# Editing a nanobody against a Panagrolaimus PNT domain-containing protein

Target, a PNT domain-containing protein from Panagrolaimus (possibly a single domain of it): MNSTQLKPIPNNEKVDLARFRVKEPQEWVMDDVLAWMLDVARRNQVPVENINMHKFATCNGPRLLLMNEQAFLERDPVYGTMLFTEFRKLVGGE

Starting nanobody, numbered sequentially like the target: EVQLVESGGGVVQPGGSLRLSCVASRITLGNNFMAWYRQTPGNQRDWLATIYSASIIAYADSVKGRFTVSRDNAKNTVYLQMNSLRPEDTALYYCRDMSNDYWGQGTLVTVSS

Computed backbone of the complex, before any changes:
């Protein structure tokens, strides 16, 4: 149960949060979505505590693929567009 | 009614350690997103850490490497282990159920020589 990786991963190292990068979005489970959201927050210099991550707690990859921008905004009115744009860029530009 | 009760606060010397507990009643925490915050007089609450899952935990830069969040679902409890405490860590510490937006009433931590 207890993971050997209980601490945040240092900068410039392979991170557990990269778990989503080795899967297609169709295969993402909730932890992959959460890791992706943390990566988006970091890259956009958004305090992670300000993103409504709990509103995405039931969204796996297949669910995200079906969601339009409005569905993201309903979950997070402030950052929904950013999250949607990043997701569509990942899906379309992979 | 649903309650989150923090405990484990107290007075400790700089460099010391404390472990805070947040016990829930009338709600099963399960995989709820649980967070710790702190507040000093005259300031807004500062986010410290959120546990999203056993594998996904985020920390504020100010506590990274010193504080660790864990949970024990058998005890319906979330913990905050605080090491290498400093006077600026003196604050009222709150747990929050982010999934349901419940707050505890806080436990006071004082770090002083």
């Amino acid at each position: 149960m207890n993971s050997t990786q209980l601490k945040p991963i240092p900068n410039n190292e392979k991170v557990d949060l990269a778990r989503f990068r080795v899967k297609e979005p169709q295969e993402w489970v909730m932890d992959d979505v959460l890791a992706w959201m943390l990566d988006v927050a970091r890259r956009n210099q958004v305090p992670v505590e300000n993103i409504n991550m709990h509103k995405f707690a039931t969204c796996n990859g297949p669910r995200l693929l079906l969601m339009n921008e409005q569905a993201f905004l309903e979950r997070d009115p402030v950052y929904g567009t950013m999250l949607f744009t990043e997701f569509r860029k990942l899906v379309g530009g992979e | 009614e649903v309650q989150l009760v923090e405990s484990g606060g107290g007075v400790v010397q700089p460099g010391g350690s404390l472990r805070l507990s947040c016990v829930a009643s009338r709600i099963t925490l399960g995989n709820n997103f649980m967070a710790w915050y702190r507040q000093t007089p005259g300031n807004q609450r500062d986010w410290l850490a959120t546990i999203y899952s056993a594998s996904i935990i985020a920390y504020a830069d100010s506590v990274k490497g010193r504080f660790t969040v864990s949970r024990d679902n058998a005890k319906n409890t979330v913990y905050l282990q605080m090491n290498s405490l400093r006077p600026e860590d003196t604050a009222l510490y709150y747990c929050r159920d982010m999934s349901n937006d419940y707050w505890g009433q806080g436990t006071l931590v004082t770090v002083s020589s």

All structures and binding effects here are computed predictions, and none has been measured.

## Trial 1

Is binding lower or higher after the nanobody edits Y52W/I56A?

Prediction: Much lower than for the template, the best design so far. In CDR2, Y52 rests against target L38 and M53, and I56 against target D31 and L34. The variant cannot be placed reliably. Enlarging one side chain while shrinking the other may spoil a largely hydrophobic fit.

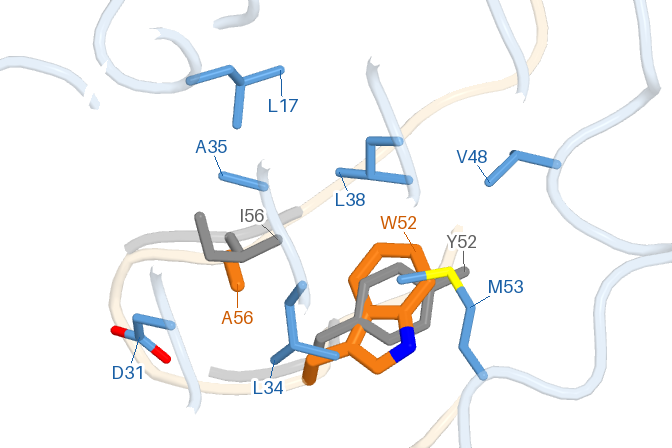
Y52W/I56A overlaid on the template's pose near target L34, L38 and M53, with old side chains gray, new ones orange and target residues blue. Each close-up shows one of several predicted models, with close polar atoms joined by dashes; the text counts only contacts that most of the models share.

## Trial 2

Would S53F/A58N be worth keeping for binding?

Prediction: No, binding declines sharply. In CDR2, S53 donates a hydrogen bond to target D31, and A58 sits against target L38. Phenylalanine cannot make that bond, and asparagine brings a polar group toward a leucine. Either could explain why no dependable binding arrangement emerges.

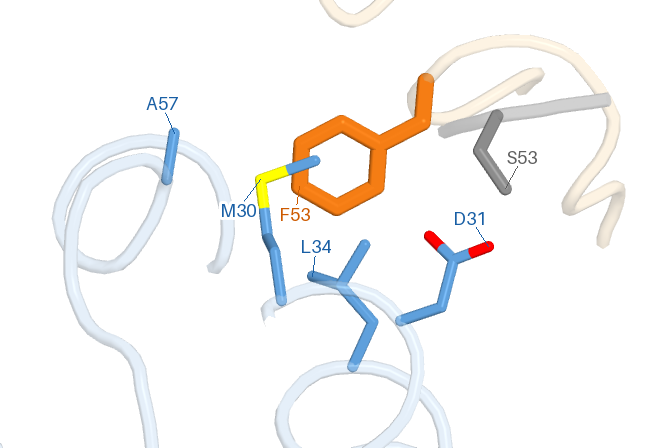
S53F overlaid on the template's pose near target M30, D31 and L34.

## Trial 3

Y52N: keep or toss?

Prediction: Toss; binding worsens. The ring that covered target L38 and M53 becomes a short amide, and the nanobody's position turns uncertain. This lone edit suggests that those greasy residues need a broad nonpolar partner.

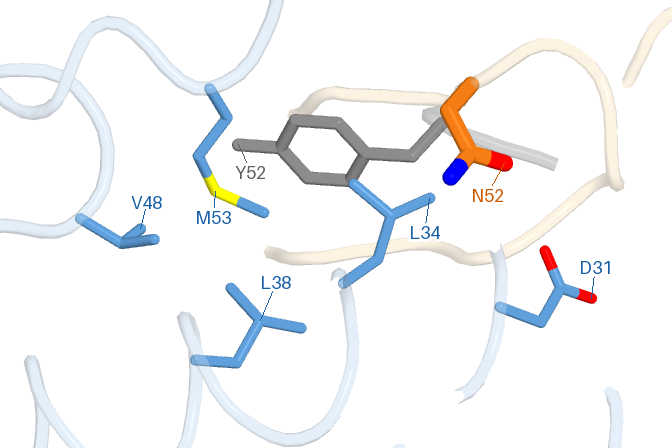
Y52N overlaid on the template's pose near target L38 and M53.

## Trial 4

Does Y52R/I56Y lower or raise binding?

Prediction: It lowers it greatly, leaving no trustworthy pose. Arginine would bring charge to target L38 and M53, while tyrosine might crowd the space beside target D31 and L34. Their effects cannot be separated.

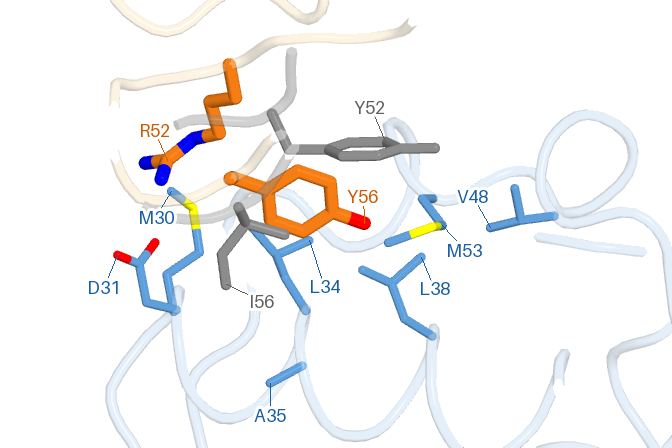
Y52R/I56Y overlaid on the template's pose near target D31, L34, L38 and M53.

## Trial 5

If S55L/I57R were adopted, would it help binding?

Prediction: Yes, binding improves, and both CDR2 edits enter the template. S55 only brushes target R19 and D31; leucine does the same and also reaches target D16. I57 has no lasting contact, whereas arginine grazes target E13 and L38. Extra surface or positive charge near acidic residues may help, though these contacts are light.

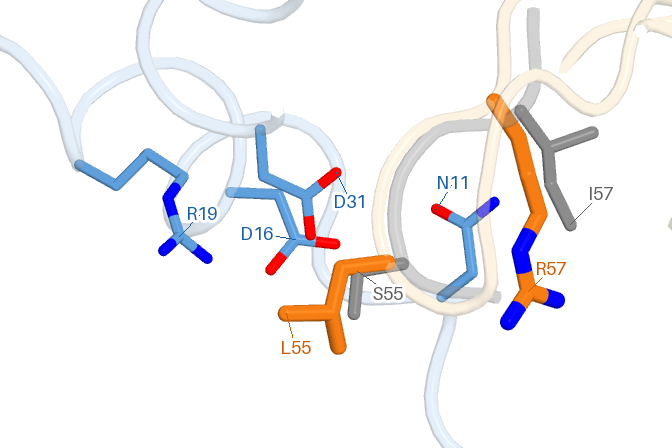
S55L/I57R with target D16, R19 and D31.

## Trial 6

Keep or toss S53R/Y59H?

Prediction: Toss; binding falls steeply and the pose becomes doubtful. Y59 in CDR2 has no lasting target contact, so suspicion falls on replacing S53, the hydrogen-bond partner of target D31. The pair alone cannot prove it.

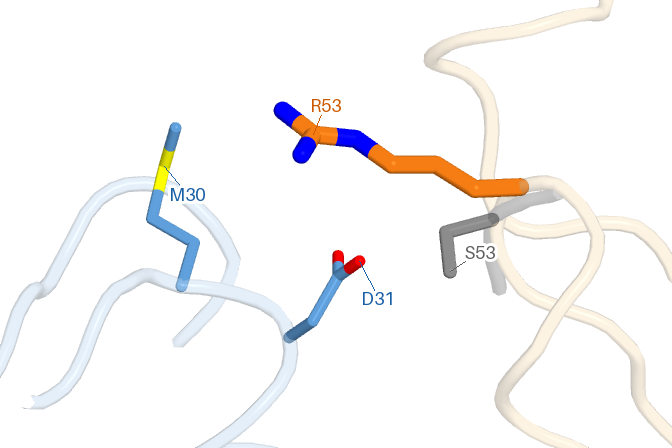
S53R with target M30 and D31.

## Trial 7

Is binding lower or higher with G30S/S99N?

Prediction: Higher, so the template gains both edits. Position 30 in CDR1 makes no consistent contact either way. In CDR3, the longer asparagine just reaches target H54, which S99 did not. That touch may contribute, but an indirect effect of S30 on its loop is also possible.

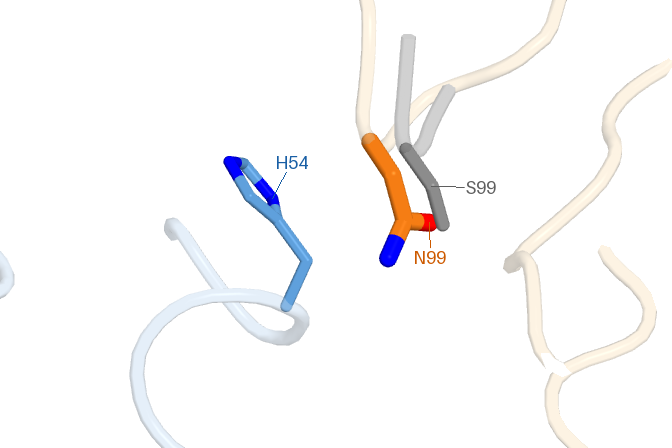
S99N with target H54.

## Trial 8

Would S53T be worth adopting?

Prediction: Yes, binding improves, and the edit is carried forward. Threonine preserves the hydrogen bond to target D31 and also nestles against that residue. Its extra methyl group probably tightens the fit without sacrificing the hydroxyl.

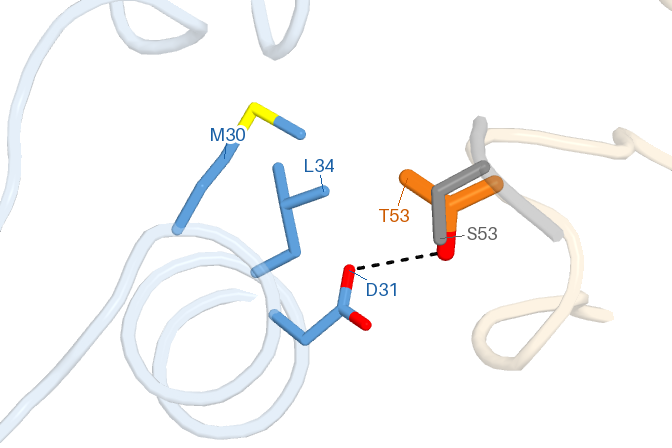
S53T with target M30, D31 and L34.

## Trial 9

Y52F/L55R: keep or toss?

Prediction: Toss; binding is far weaker, with no reliable pose. Y52 loses only its hydroxyl, retaining a ring for target L38 and M53. L55, by now settled against target D16 and D31, becomes a seemingly complementary arginine. The contacts do not reveal which edit is responsible.

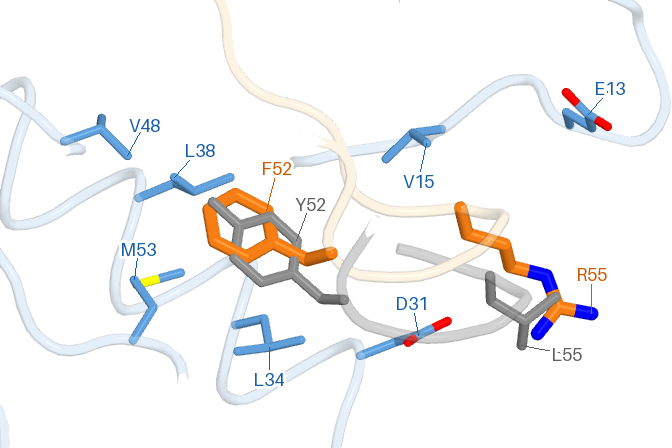
Y52F/L55R with target D31, L34, L38 and M53.

## Trial 10

Does binding fall or rise after T28D/N32H?

Prediction: Neither; it is essentially the same, and the template stands. These CDR1 positions make no sustained target contact before or after, which probably explains their tolerance.

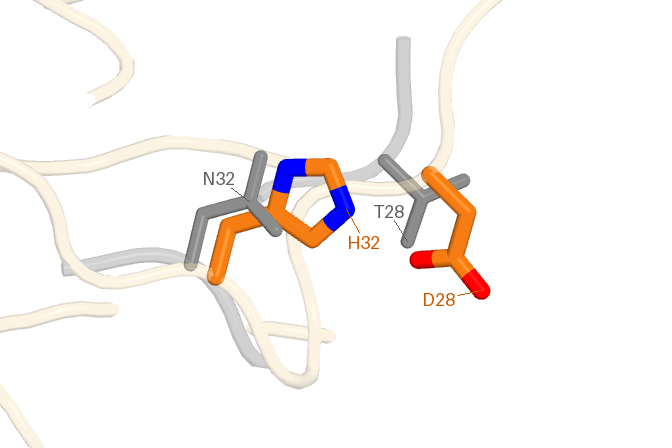
T28D/N32H, with no target residue close enough to draw.

## Trial 11

Would Y52I/A58I be worth keeping?

Prediction: No, binding drops heavily, and the variant has no convincing placement. Both original residues meet target L38, and Y52 also covers target M53. Isoleucine is hydrophobic, but its branched shape may replace a flat ring poorly or overfill alanine's space.

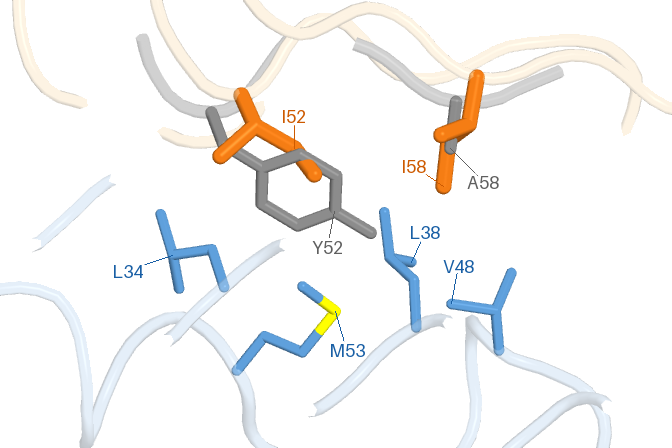
Y52I/A58I with target L38, V48 and M53.

## Trial 12

Keep or toss R57S/M98T?

Prediction: Toss; binding worsens. R57 now skims target L17 and L38, while serine skims target E13 and L38. In CDR3, M98 lightly meets target E49 and H54, but threonine reaches only H54. Shorter side chains or the lost positive charge may weaken the interface's edges.

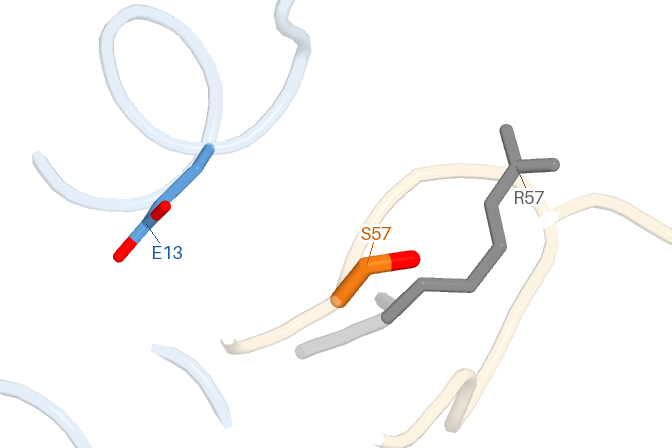
R57S with target E13.

## Trial 13

Is binding lower or higher after T53R?

Prediction: Much lower. Threonine's hydrogen bond and close fit with target D31 give way to an uncertain pose. Arginine could pair with aspartate in principle, but is probably too long here. This single edit strengthens the suspicion about S53R in trial 6.

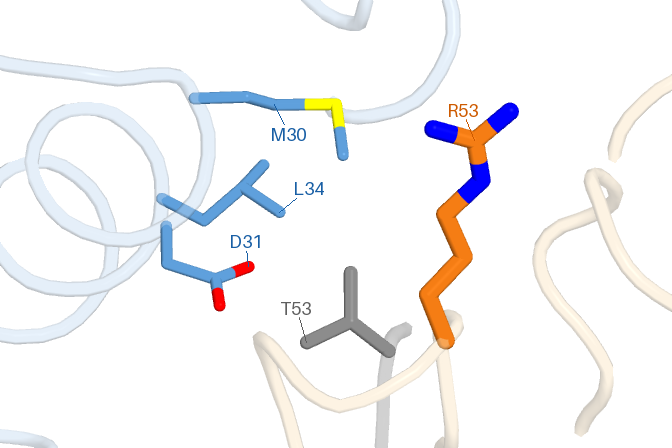
T53R overlaid on the template's pose near target M30, D31 and L34.

## Trial 14

If R57K/A58S were adopted, would binding benefit?

Prediction: No, it declines. Lysine keeps the charge and a faint contact with target L38, but brushes target N12 instead of L17. Serine still lies against target L38, as alanine did. A hydroxyl beside leucine or the loss of arginine's broad tip could be the cost.

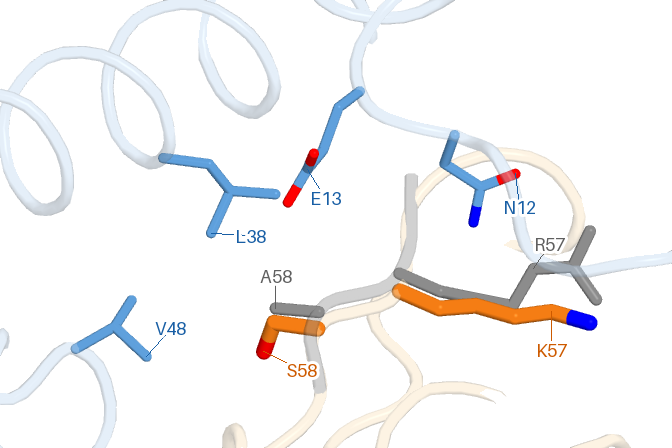
R57K/A58S with target N12, E13 and L38.

## Trial 15

T28D: keep or toss?

Prediction: Either; binding barely changes, so the template retains T28. Neither side chain engages the target. Together with trial 10, this suggests that N32H is also close to neutral.

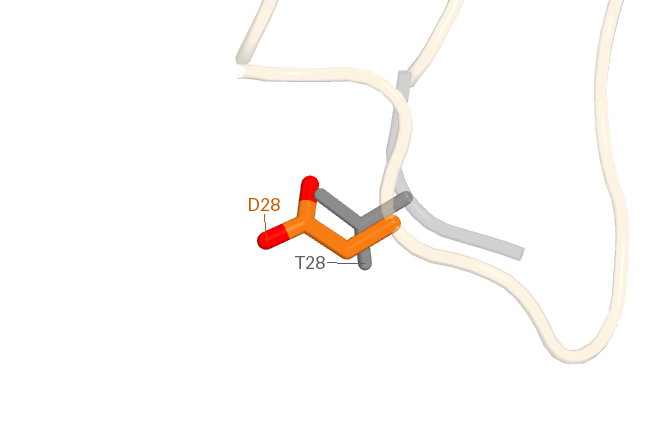
T28D, with no target residue within drawing range.

## Trial 16

Does T53K/R57H lower or raise binding?

Prediction: It lowers it markedly, and no dependable pose is found. Lysine replaces the compact partner of target D31, echoing T53R. Histidine may add to the loss by disturbing R57's light contacts with target L17 and L38.

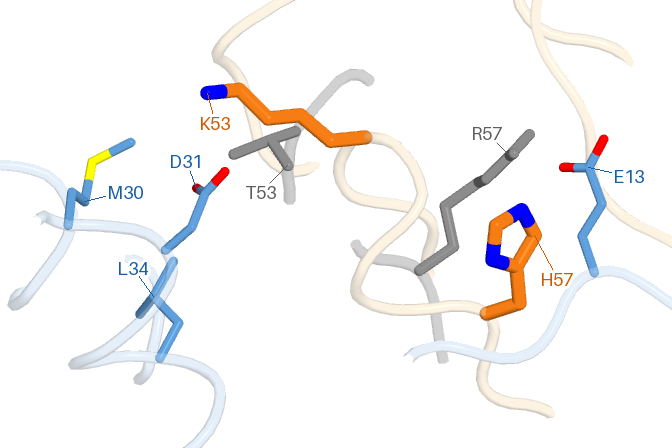
T53K/R57H overlaid on the template's pose near target E13, D31 and L34.

## Trial 17

Would I56W be worth adopting?

Prediction: No, binding declines drastically. In the template, I56 is tucked among target D16, L17, D31 and L34. With tryptophan, the nanobody's placement is unclear, suggesting that this site lacks room for a large, rigid ring system.

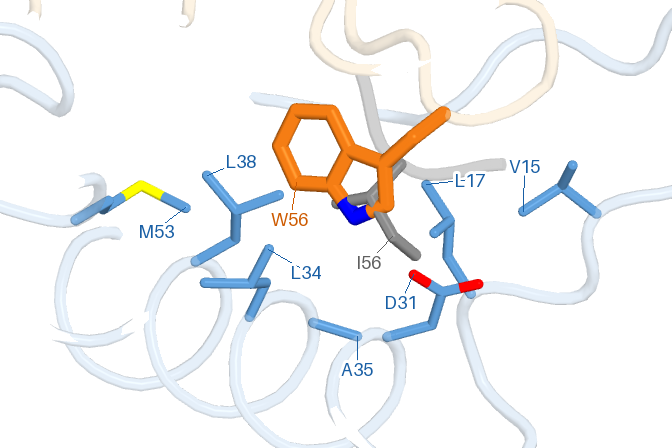
I56W overlaid on the template's pose near target L17, D31 and L34.

## Trial 18

Keep or toss F33I/Y52W?

Prediction: Toss; binding is far worse, and the pose is unresolved. F33 in CDR1 lies across target L34, M53 and H54, sharing M53 with nanobody Y52. Reshaping both aromatic residues probably disrupts their joint cover of this patch, though neither edit is tested alone.

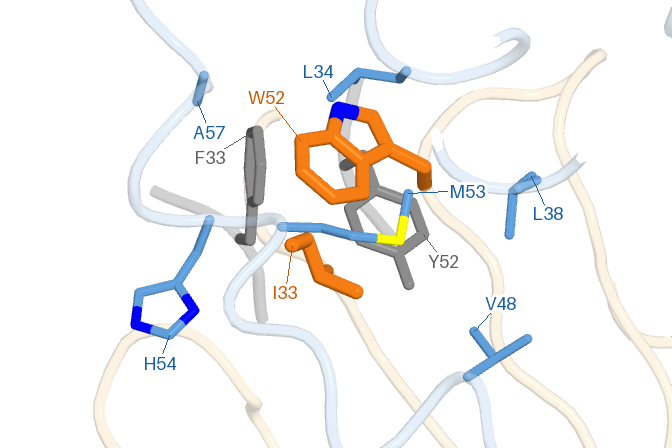
F33I/Y52W overlaid on the template's pose near target L34, L38, M53 and H54.

## What this target wants

The best design overall comes from trial 8 and carries G30S/S53T/S55L/I57R/S99N. It has a confidently modelled interface and is predicted to bind far better than the starting nanobody.

Final sequence: EVQLVESGGGVVQPGGSLRLSCVASRITLSNNFMAWYRQTPGNQRDWLATIYTALIRAYADSVKGRFTVSRDNAKNTVYLQMNSLRPEDTALYYCRDMNNDYWGQGTLVTVSS

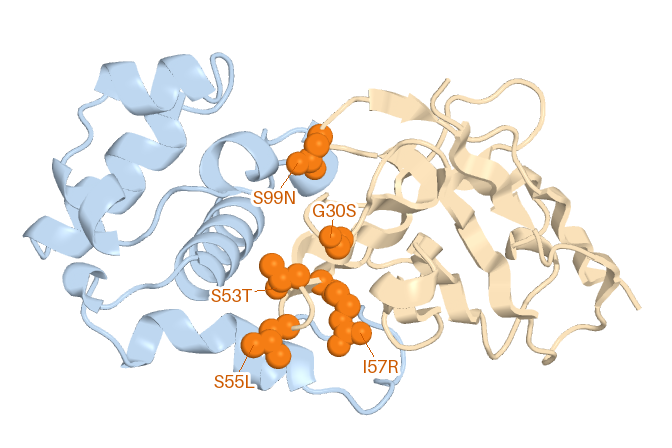
The final complex, with the target pale blue, the nanobody pale orange and side chains that differ from the start as orange spheres.

The predictions favor keeping aromatic F33 and Y52 over the target's helical hydrophobic patch of L34, L38 and M53, with compact A58 beside target L38. Every variant replacing Y52 fares worse, although only Y52N isolates that position. Framework W47 rests on target V48 and E49 and is never varied.

Around target D31, the predictions favor a small hydroxyl-bearing residue at nanobody position 53, with threonine ahead of serine, and medium-sized aliphatic I56 nearby. L55 against target D16 and D31, R57 at the edge, N99 against target H54 and the non-contacting S30 also belong to the favored design, but their support comes from paired edits.

The predictions argue against long or bulky residues at 53, tryptophan at 56 and a short polar residue at 52. A positive charge facing an acidic target residue is not enough if the side chain does not fit, and the edits tried at 28 and 32, away from the contact surface, offer no predicted gain.